# Recognizing a mixed polar and apolar surface on a thioredoxin family protein

A surface that mixes exposed hydrocarbon with charged groups poses a double problem: a binder must cover the apolar side chains without depriving their polar neighbours of water or hydrogen-bond partners. A thioredoxin family protein from a Chloroflexota bacterium presented such a site to a 116-residue nanobody (VHH). Nothing was measured experimentally; all structures and binding effects were computational predictions.

Target sequence: MRVELLYTDDDPSYMAARQNLVEVLNEDAFETTIQMIAVASEADAAFLAFPGSPTIRIDGEDIYSAGAGSVSMQRRAYPAEDLGSANSTIPGKALIRAALDQARGWSHGRRAGHGQASRPERQ

Starting binder sequence: EVQLVESGGGLVQPGRSLTLSCAASGFTKSDDRMGWYRQAPGKQRELVAAIQGTRTIYADSVKGRFTISRDNAKNSIYLQMNSLRPEDTALYYCAALNTRTMEIYWGQGTQVTVSS

Computed backbone of the complex, before any changes:
């Protein structure tokens, strides 16, 4: 499973996004390295198909489909986790968990016996 | 799995030329994006040049001096660097974006040093 966090250096929210991501990954005892990818220019954003900071991708898929097809150096708006809150610039744990569950559901079903190639039955 | 291996870096004098190569394995589509990034000490990594199909993009600082090209038969991209300057000194990375999966791949980098 590939986990990528794309961000602009001037975005104050990306470390909180990273923290949320780490906490959700730890809930399921995943040992996955988060690839931190700084986006430095509009040309860089175009190359990476970056829709704004921060962006989290799991196996290449953006965890938040709104605006995922655009290219921007601006900050993204995410749903706030609290009732009555305005938009957030930090992707919340519920959003991350939903995306991880989606990827994990297929991975766990296919990887019964986790971490080992299937062994042939003994003779 | 995609692997990117850069070669061709070295120490050169200002005004000289150098060609970087990046061999890709595991790539099967010519319409994937490939490109060159560079990172100088104490600076952020920056895009230098990119190619997708027949389209090319260059950073303003290298336009007219650098040329990116792609050889689909060899599954490779190249960066011809002419009129090198000390400010071109950096670690140069090959990068690729699989446009179907949106997965990003990076090489380990090749050092270019322009000494004056």
């Amino acid at each position: 499973m590939r986990v990528e966090l794309l961000y602009t250096d001037d975005d104050p929210s990306y470390m909180a996004a990273r923290q949320n991501l780490v906490e959700v990954l730890n809930e399921d005892a995943f040992e996955t390295t988060i690839q931190m990818i700084a986006v430095a220019s509009e040309a860089d954003a175009a190359f990476l198909a970056f829709p704004g900071s921060p962006t989290i991708r799991i196996d290449g898929e953006d965890i938040y489909s709104a605006g995922a097809g655009s290219v921007s150096m601006q900050r993204r708006a995410y749903p706030a986790e609290d009732l009555g809150s305005a938009n957030s610039t930090i992707p919340g744990k519920a959003l991350i968990r939903a995306a991880l569950d989606q990827a994990r559901g297929w991975s766990h079903g296919r990887r019964a016996g986790h971490g080992q190639a299937s062994r042939p039955e003994r003779q | 799995e995609v692997q990117l291996v850069e070669s061709g870096g070295g120490l050169v004098q200002p005004g000289r030329s150098l060609t970087l190569s990046c061999a890709a394995s595991g790539f099967t589509k010519s319409d994937d994006r490939m490109g060159w990034y560079r990172q100088a000490p104490g600076k952020q990594r920056e895009l230098v040049a990119a190619i997708q199909g027949t389209r090319t993009i260059y950073a303003d600082s290298v336009k007219g001096r650098f040329t990116i090209s792609r050889d689909n038969a060899k599954n490779s991209i190249y960066l011809q660097m002419n009129s090198l300057r000390p400010e071109d000194t950096a670690l140069y990375y090959c990068a690729a974006l699989n446009t179907r999966t949106m997965e990003i791949y990076w090489g380990q980098g090749t050092q270019v040093t322009v000494s004056s």

In the starting model, binder residues R33, Y37, L47, A50 and A95 surrounded F47 on a target helix. Nearby, CDR3 reached target L48 and A49 and formed a backbone hydrogen bond to target R2. Each variant was made from the best design so far, the incumbent, and compared with it.

## 1. E103L

In the presence of E103L, predicted binding appeared greatly enhanced. The CDR3 glutamate had only grazed target R2, D59 and G60, whereas leucine settled against them, although binder Y105 lost its contact with R2. Closer packing and the removal of a negative charge near D59 probably both helped. This variant became the incumbent.

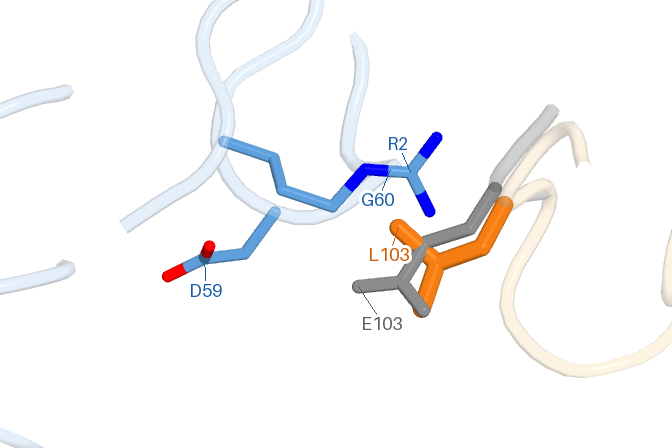
E103L, with the old side chain in gray, the new one in orange, and target R2, D59 and G60 in blue. Here and below, any dashes link polar atoms that lie close in one sampled model; a bond that most other predictions lack is treated as absent in the text.

## 2. T101R

Modelling suggested that, upon T101R, the binder lost affinity. The CDR3 threonine lay at the fringe of target D59 and G60, and arginine extended this glancing contact to E61. Despite the acidic surroundings, no salt bridge emerged, and threonine was retained.

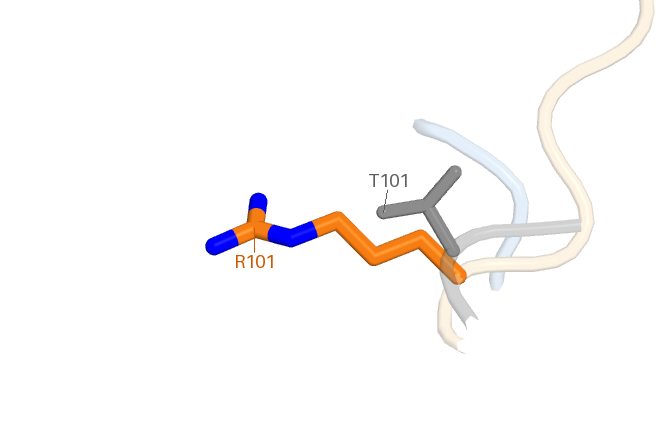
T101R, with no target residue near enough to be drawn.

## 3. M102S

The binder bearing M102S was predicted to stick to the target far worse than the incumbent. Both residues at this CDR3 position rested against target G60, so the contacts alone did not explain the loss. Methionine's long side chain may have provided coverage that serine could not.

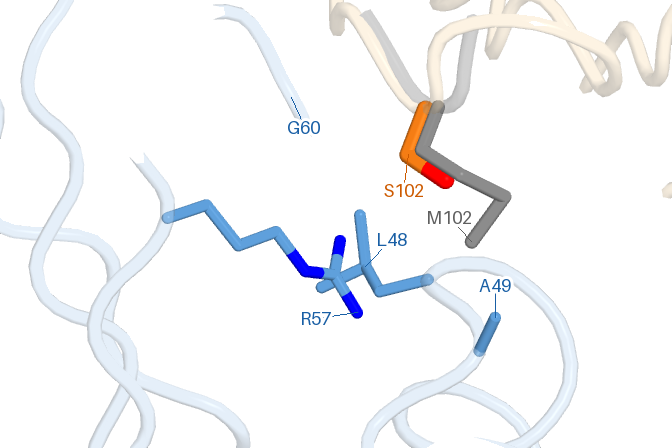
M102S beside target L48, A49, R57 and G60.

## 4. T101H

Introducing T101H lowered computed binding. Like arginine, histidine added a faint contact with target E61 to threonine's faint contacts with D59 and G60. These marginal contacts explained neither loss; perhaps the small, branched threonine better suited the shape of the binder's loop.

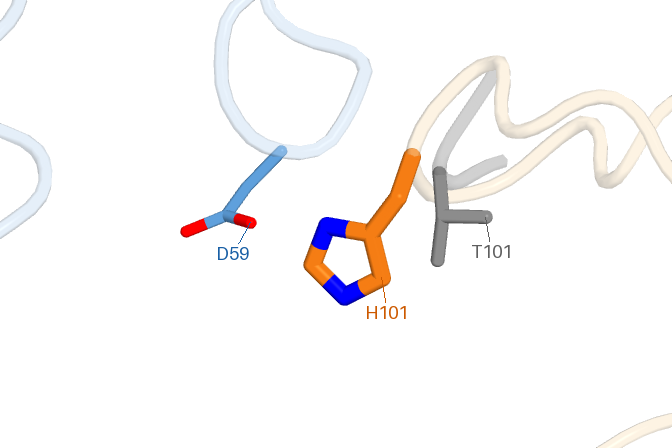
T101H beside target D59.

## 5. G35F

With G35F, the modelled binder appeared to bind much less tightly. The CDR1 glycine had lain just within reach of target F47, and the variant could not be placed reliably on the target. A phenyl ring here plausibly occupied space needed by the target's own ring.

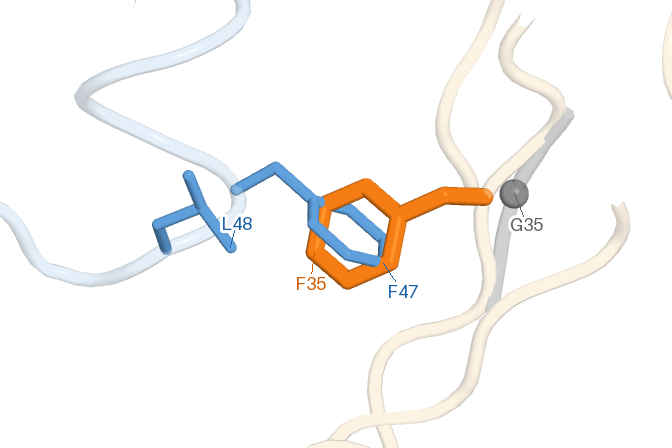
G35F laid onto the earlier design's pose, with target F47 and L48.

## 6. I104Y

When I104Y was made, predicted recognition deteriorated sharply. The CDR3 isoleucine had leaned on target L48 while its backbone hydrogen-bonded to target R2. With tyrosine, no dependable binding arrangement emerged, which suggested that a large, hydroxyl-bearing ring was hard to accommodate.

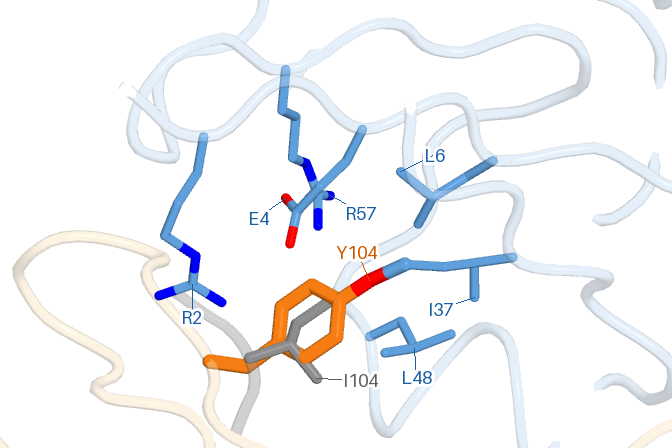
I104Y among target R2, E4, L6, I37, L48 and R57.

## 7. L97W

In the presence of L97W, computed binding appeared greatly diminished. This CDR3 leucine had made an apolar contact with target L48. The variant's position on the target was uncertain, so crowding by the bulky indole remained only a plausible explanation.

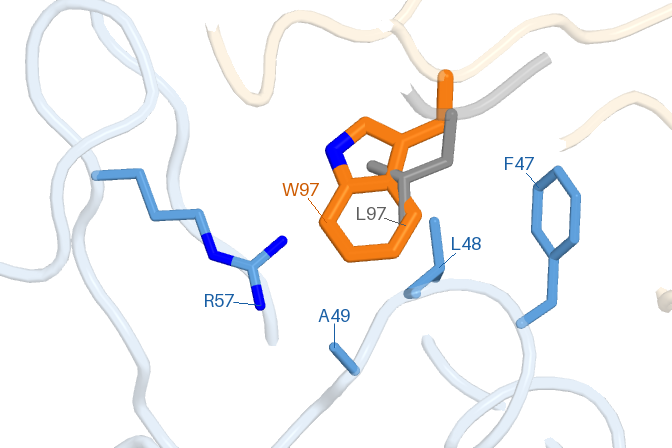
L97W beside target F47, L48, A49 and R57.

## 8. I104F

Modelling suggested that I104F cost the binder affinity. Phenylalanine preserved the contacts with target R2 and L48, added a backbone hydrogen bond to target E4, and reached target I37 and F47. Binder L97 also gained contact with F47. The richer contacts did not account for the decline, although fitting the ring may have imposed strain.

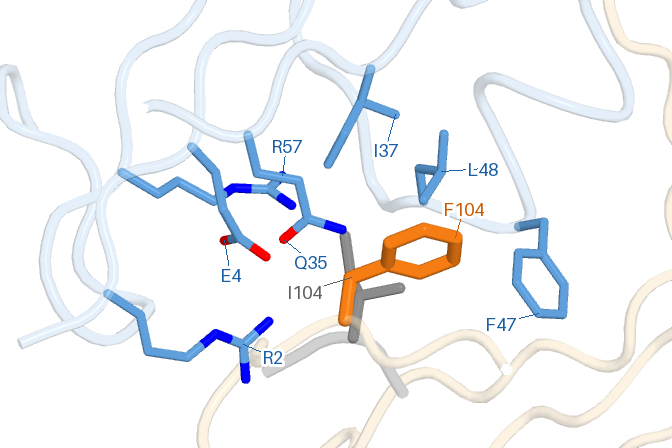
I104F among target R2, E4, Q35, I37, F47, L48 and R57.

## 9. A50E

The binder bearing A50E was predicted to hold the target far more weakly than the incumbent did. The CDR2 alanine had placed its methyl group against target F47, and glutamate yielded no trustworthy model of the complex. A longer, charged side chain probably suited this apolar contact poorly, since burying a carboxylate requires stripping away tightly held water.

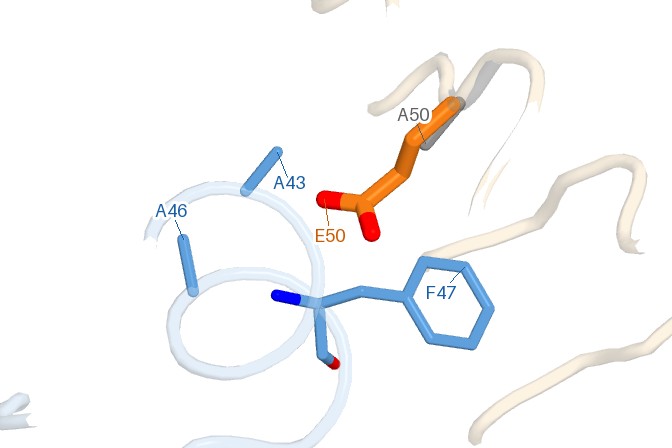
A50E laid onto the earlier design's pose, with target A43, A46 and F47.

## 10. K29S

Introducing K29S left predicted binding essentially intact. Neither lysine nor serine made a lasting target contact from this CDR1 position, consistent with a site outside the interface. The substitution was not carried forward.

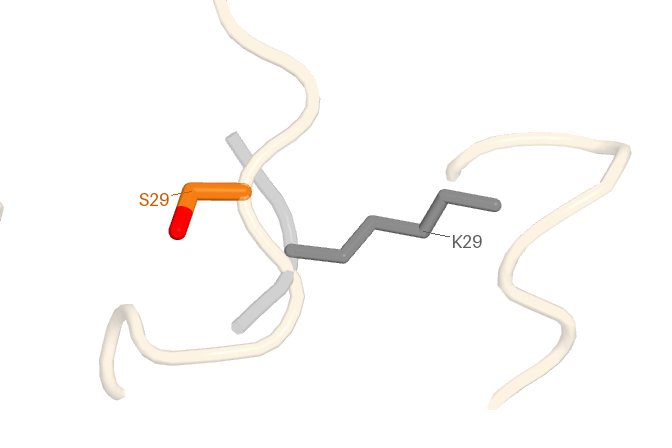
K29S, with no target residue close enough to appear.

## 11. R33K

With R33K, the modelled binder appeared to bind more tightly. The CDR1 arginine had hydrogen-bonded to the backbone of target A46 and F47 while lying against F47. Lysine kept the packing and the bond to A46. The contacts did not explain the gain, though a compact ammonium group may have fitted better than a broad guanidinium. R33K joined E103L in the incumbent.

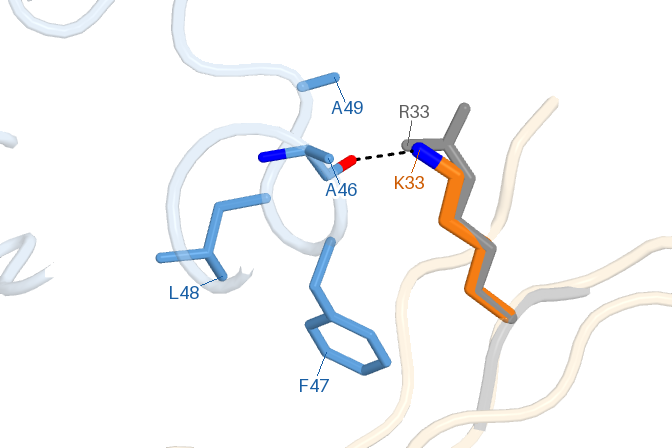
R33K beside target A46, F47, L48 and A49.

## 12. L97F

When L97F was made, predicted recognition continued largely unaltered. In the current incumbent, leucine only brushed target F47, L48 and R57. Phenylalanine pressed against F47, L48 and A49, and binder M102 also gained contact with target A49. The ring was tolerated, but its extra packing brought no clear benefit, and leucine stayed.

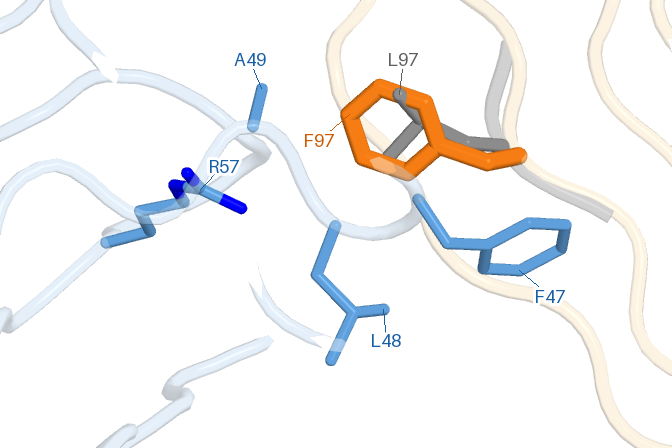
L97F beside target F47, L48, A49 and R57.

## 13. M102Q

In the presence of M102Q, computed binding appeared diminished. Glutamine exchanged methionine's contact with target G60 for a hydrogen bond to target R57. In the binder's framework, Q44 lost contact with target A40, while R45 lost its hydrogen bond to the backbone of target A38 and its salt bridge with target D44. The new bond apparently did not repay these losses.

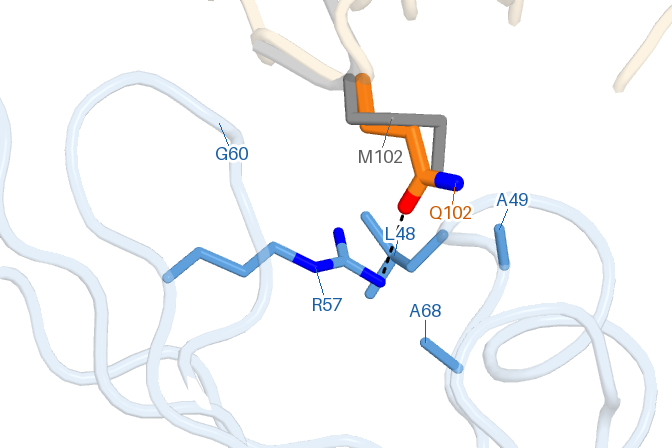
M102Q near target L48, A49, R57, G60 and A68.

## 14. M102G

Modelling suggested that, upon M102G, affinity fell. Where methionine had nestled against target G60, glycine only skimmed target E4, R57 and G60. Together with serine and glutamine, this pointed to a preference for a long, apolar side chain, though it left unexplained why serine fared worst.

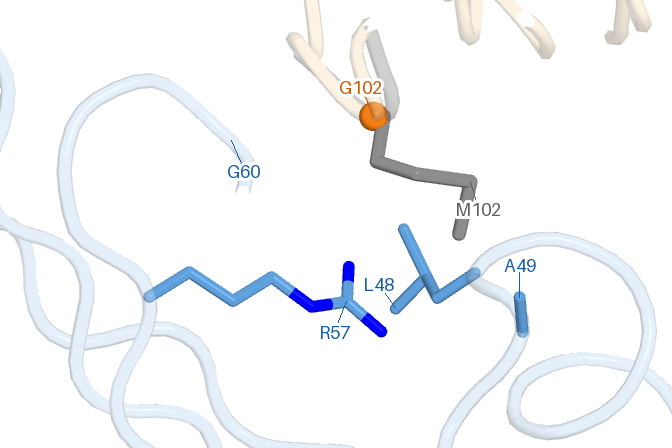
M102G beside target L48, A49, R57 and G60.

## 15. I104T

The binder bearing I104T was predicted to stick to the target better than the incumbent. Threonine kept the backbone bond to target R2 and hydrogen-bonded to target E4 through both backbone and side chain. It lay against target I37 instead of L48, which binder W106 now covered. A small, branched residue offering both a hydroxyl and a methyl seemed well matched to these acidic and apolar strand residues. I104T was carried forward with E103L and R33K.

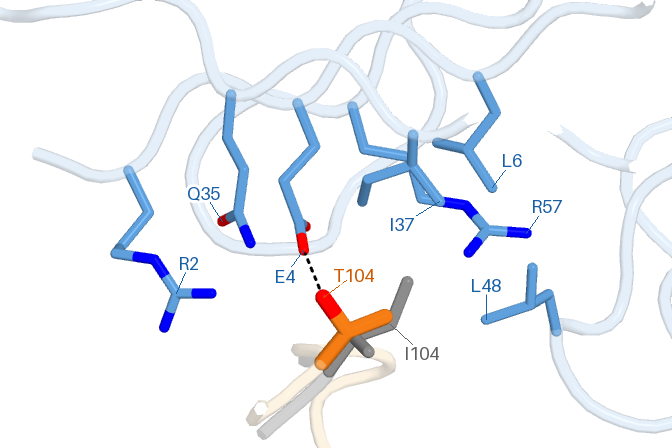
I104T among target R2, E4, L6, Q35, I37, L48 and R57.

## 16. T104L

Introducing T104L lowered predicted binding steeply. Leucine retained the backbone bond to target R2 but gave up the bonds to E4 and shifted from target I37 to L48. Binder L97 gained packing with target F47 and L48, while binder L103 lost target G60 and binder W106 lost L48. The reversal supported the inference that threonine's compact shape and hydroxyl mattered more than added hydrocarbon.

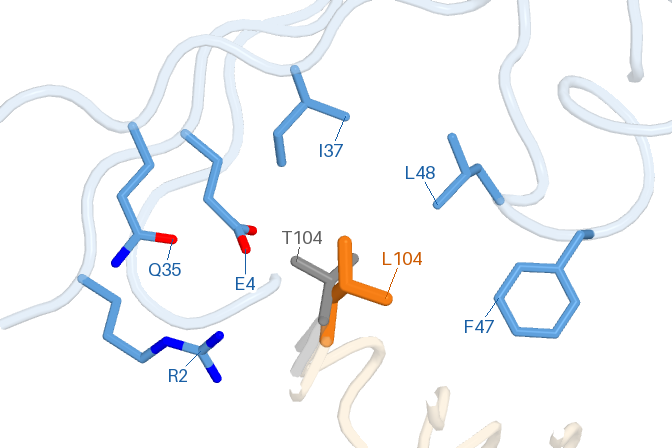
T104L among target R2, E4, Q35, I37, F47 and L48.

## 17. L97K

With L97K, the modelled binder appeared to bind far less tightly. Leucine had lightly touched target F47, L48, A49 and R57. Lysine lay along F47 and L48 but brought its positive charge close to that of R57. Binder T104 also lost its side-chain bond to target E4 and its contact with target I37, and binder W106 parted from L48. Charge repulsion may thus have unsettled the neighbouring interface.

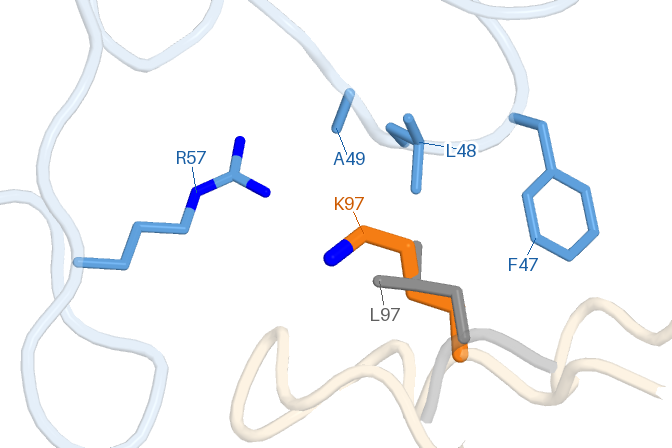
L97K beside target F47, L48, A49 and R57.

## What the target asked of a binder

The best design combined R33K, E103L and I104T. It was predicted to bind far better than the starting nanobody, and its interface was modelled with confidence.

Final binder sequence: EVQLVESGGGLVQPGRSLTLSCAASGFTKSDDKMGWYRQAPGKQRELVAAIQGTRTIYADSVKGRFTISRDNAKNSIYLQMNSLRPEDTALYYCAALNTRTMLTYWGQGTQVTVSS

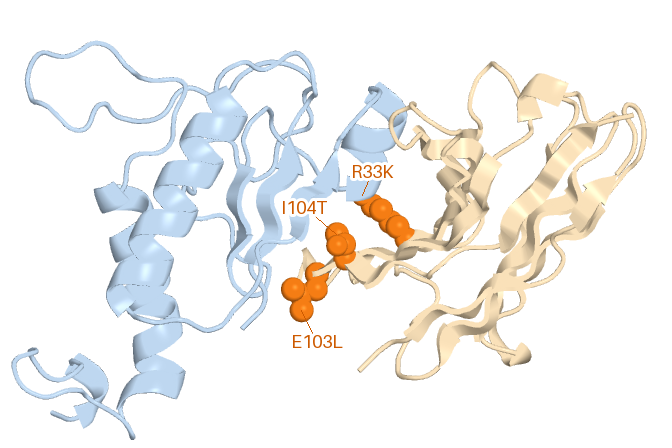
The final complex, with the target in pale blue, the binder in pale orange, and side chains that differ from the start as orange spheres.

The predictions favoured a cradle for target F47 built from binder K33, Y37, L47, A50 and A95. Hydrogen bonds accompanied this packing: in the final model, binder K33 bonded to the backbone of both target A46 and F47, binder Y37 to target D44, and binder Q44 to target D9. Binder Y37, Q44, L47, A95 and W106 were never varied, so their roles were inferred from contacts alone.

In CDR3, the predictions favoured a long, apolar methionine at 102 against target G60, an uncharged leucine at 103 against target R2, D59 and G60, and a small, hydrogen-bonding threonine at 104 beside target E4 and I37. Framework W106 then covered target L48. Lysine was preferred to arginine at binder position 33, and position 97 accepted leucine or phenylalanine.

The predictions disfavoured bulk at binder position 35, a carboxylate at 50, tryptophan or positive charge at 97, arginine or histidine at 101, short or polar residues at 102, and leucine or aromatic rings at 104. Overall, they favoured side chains matched in size and polarity to their surroundings over those that simply made more contacts.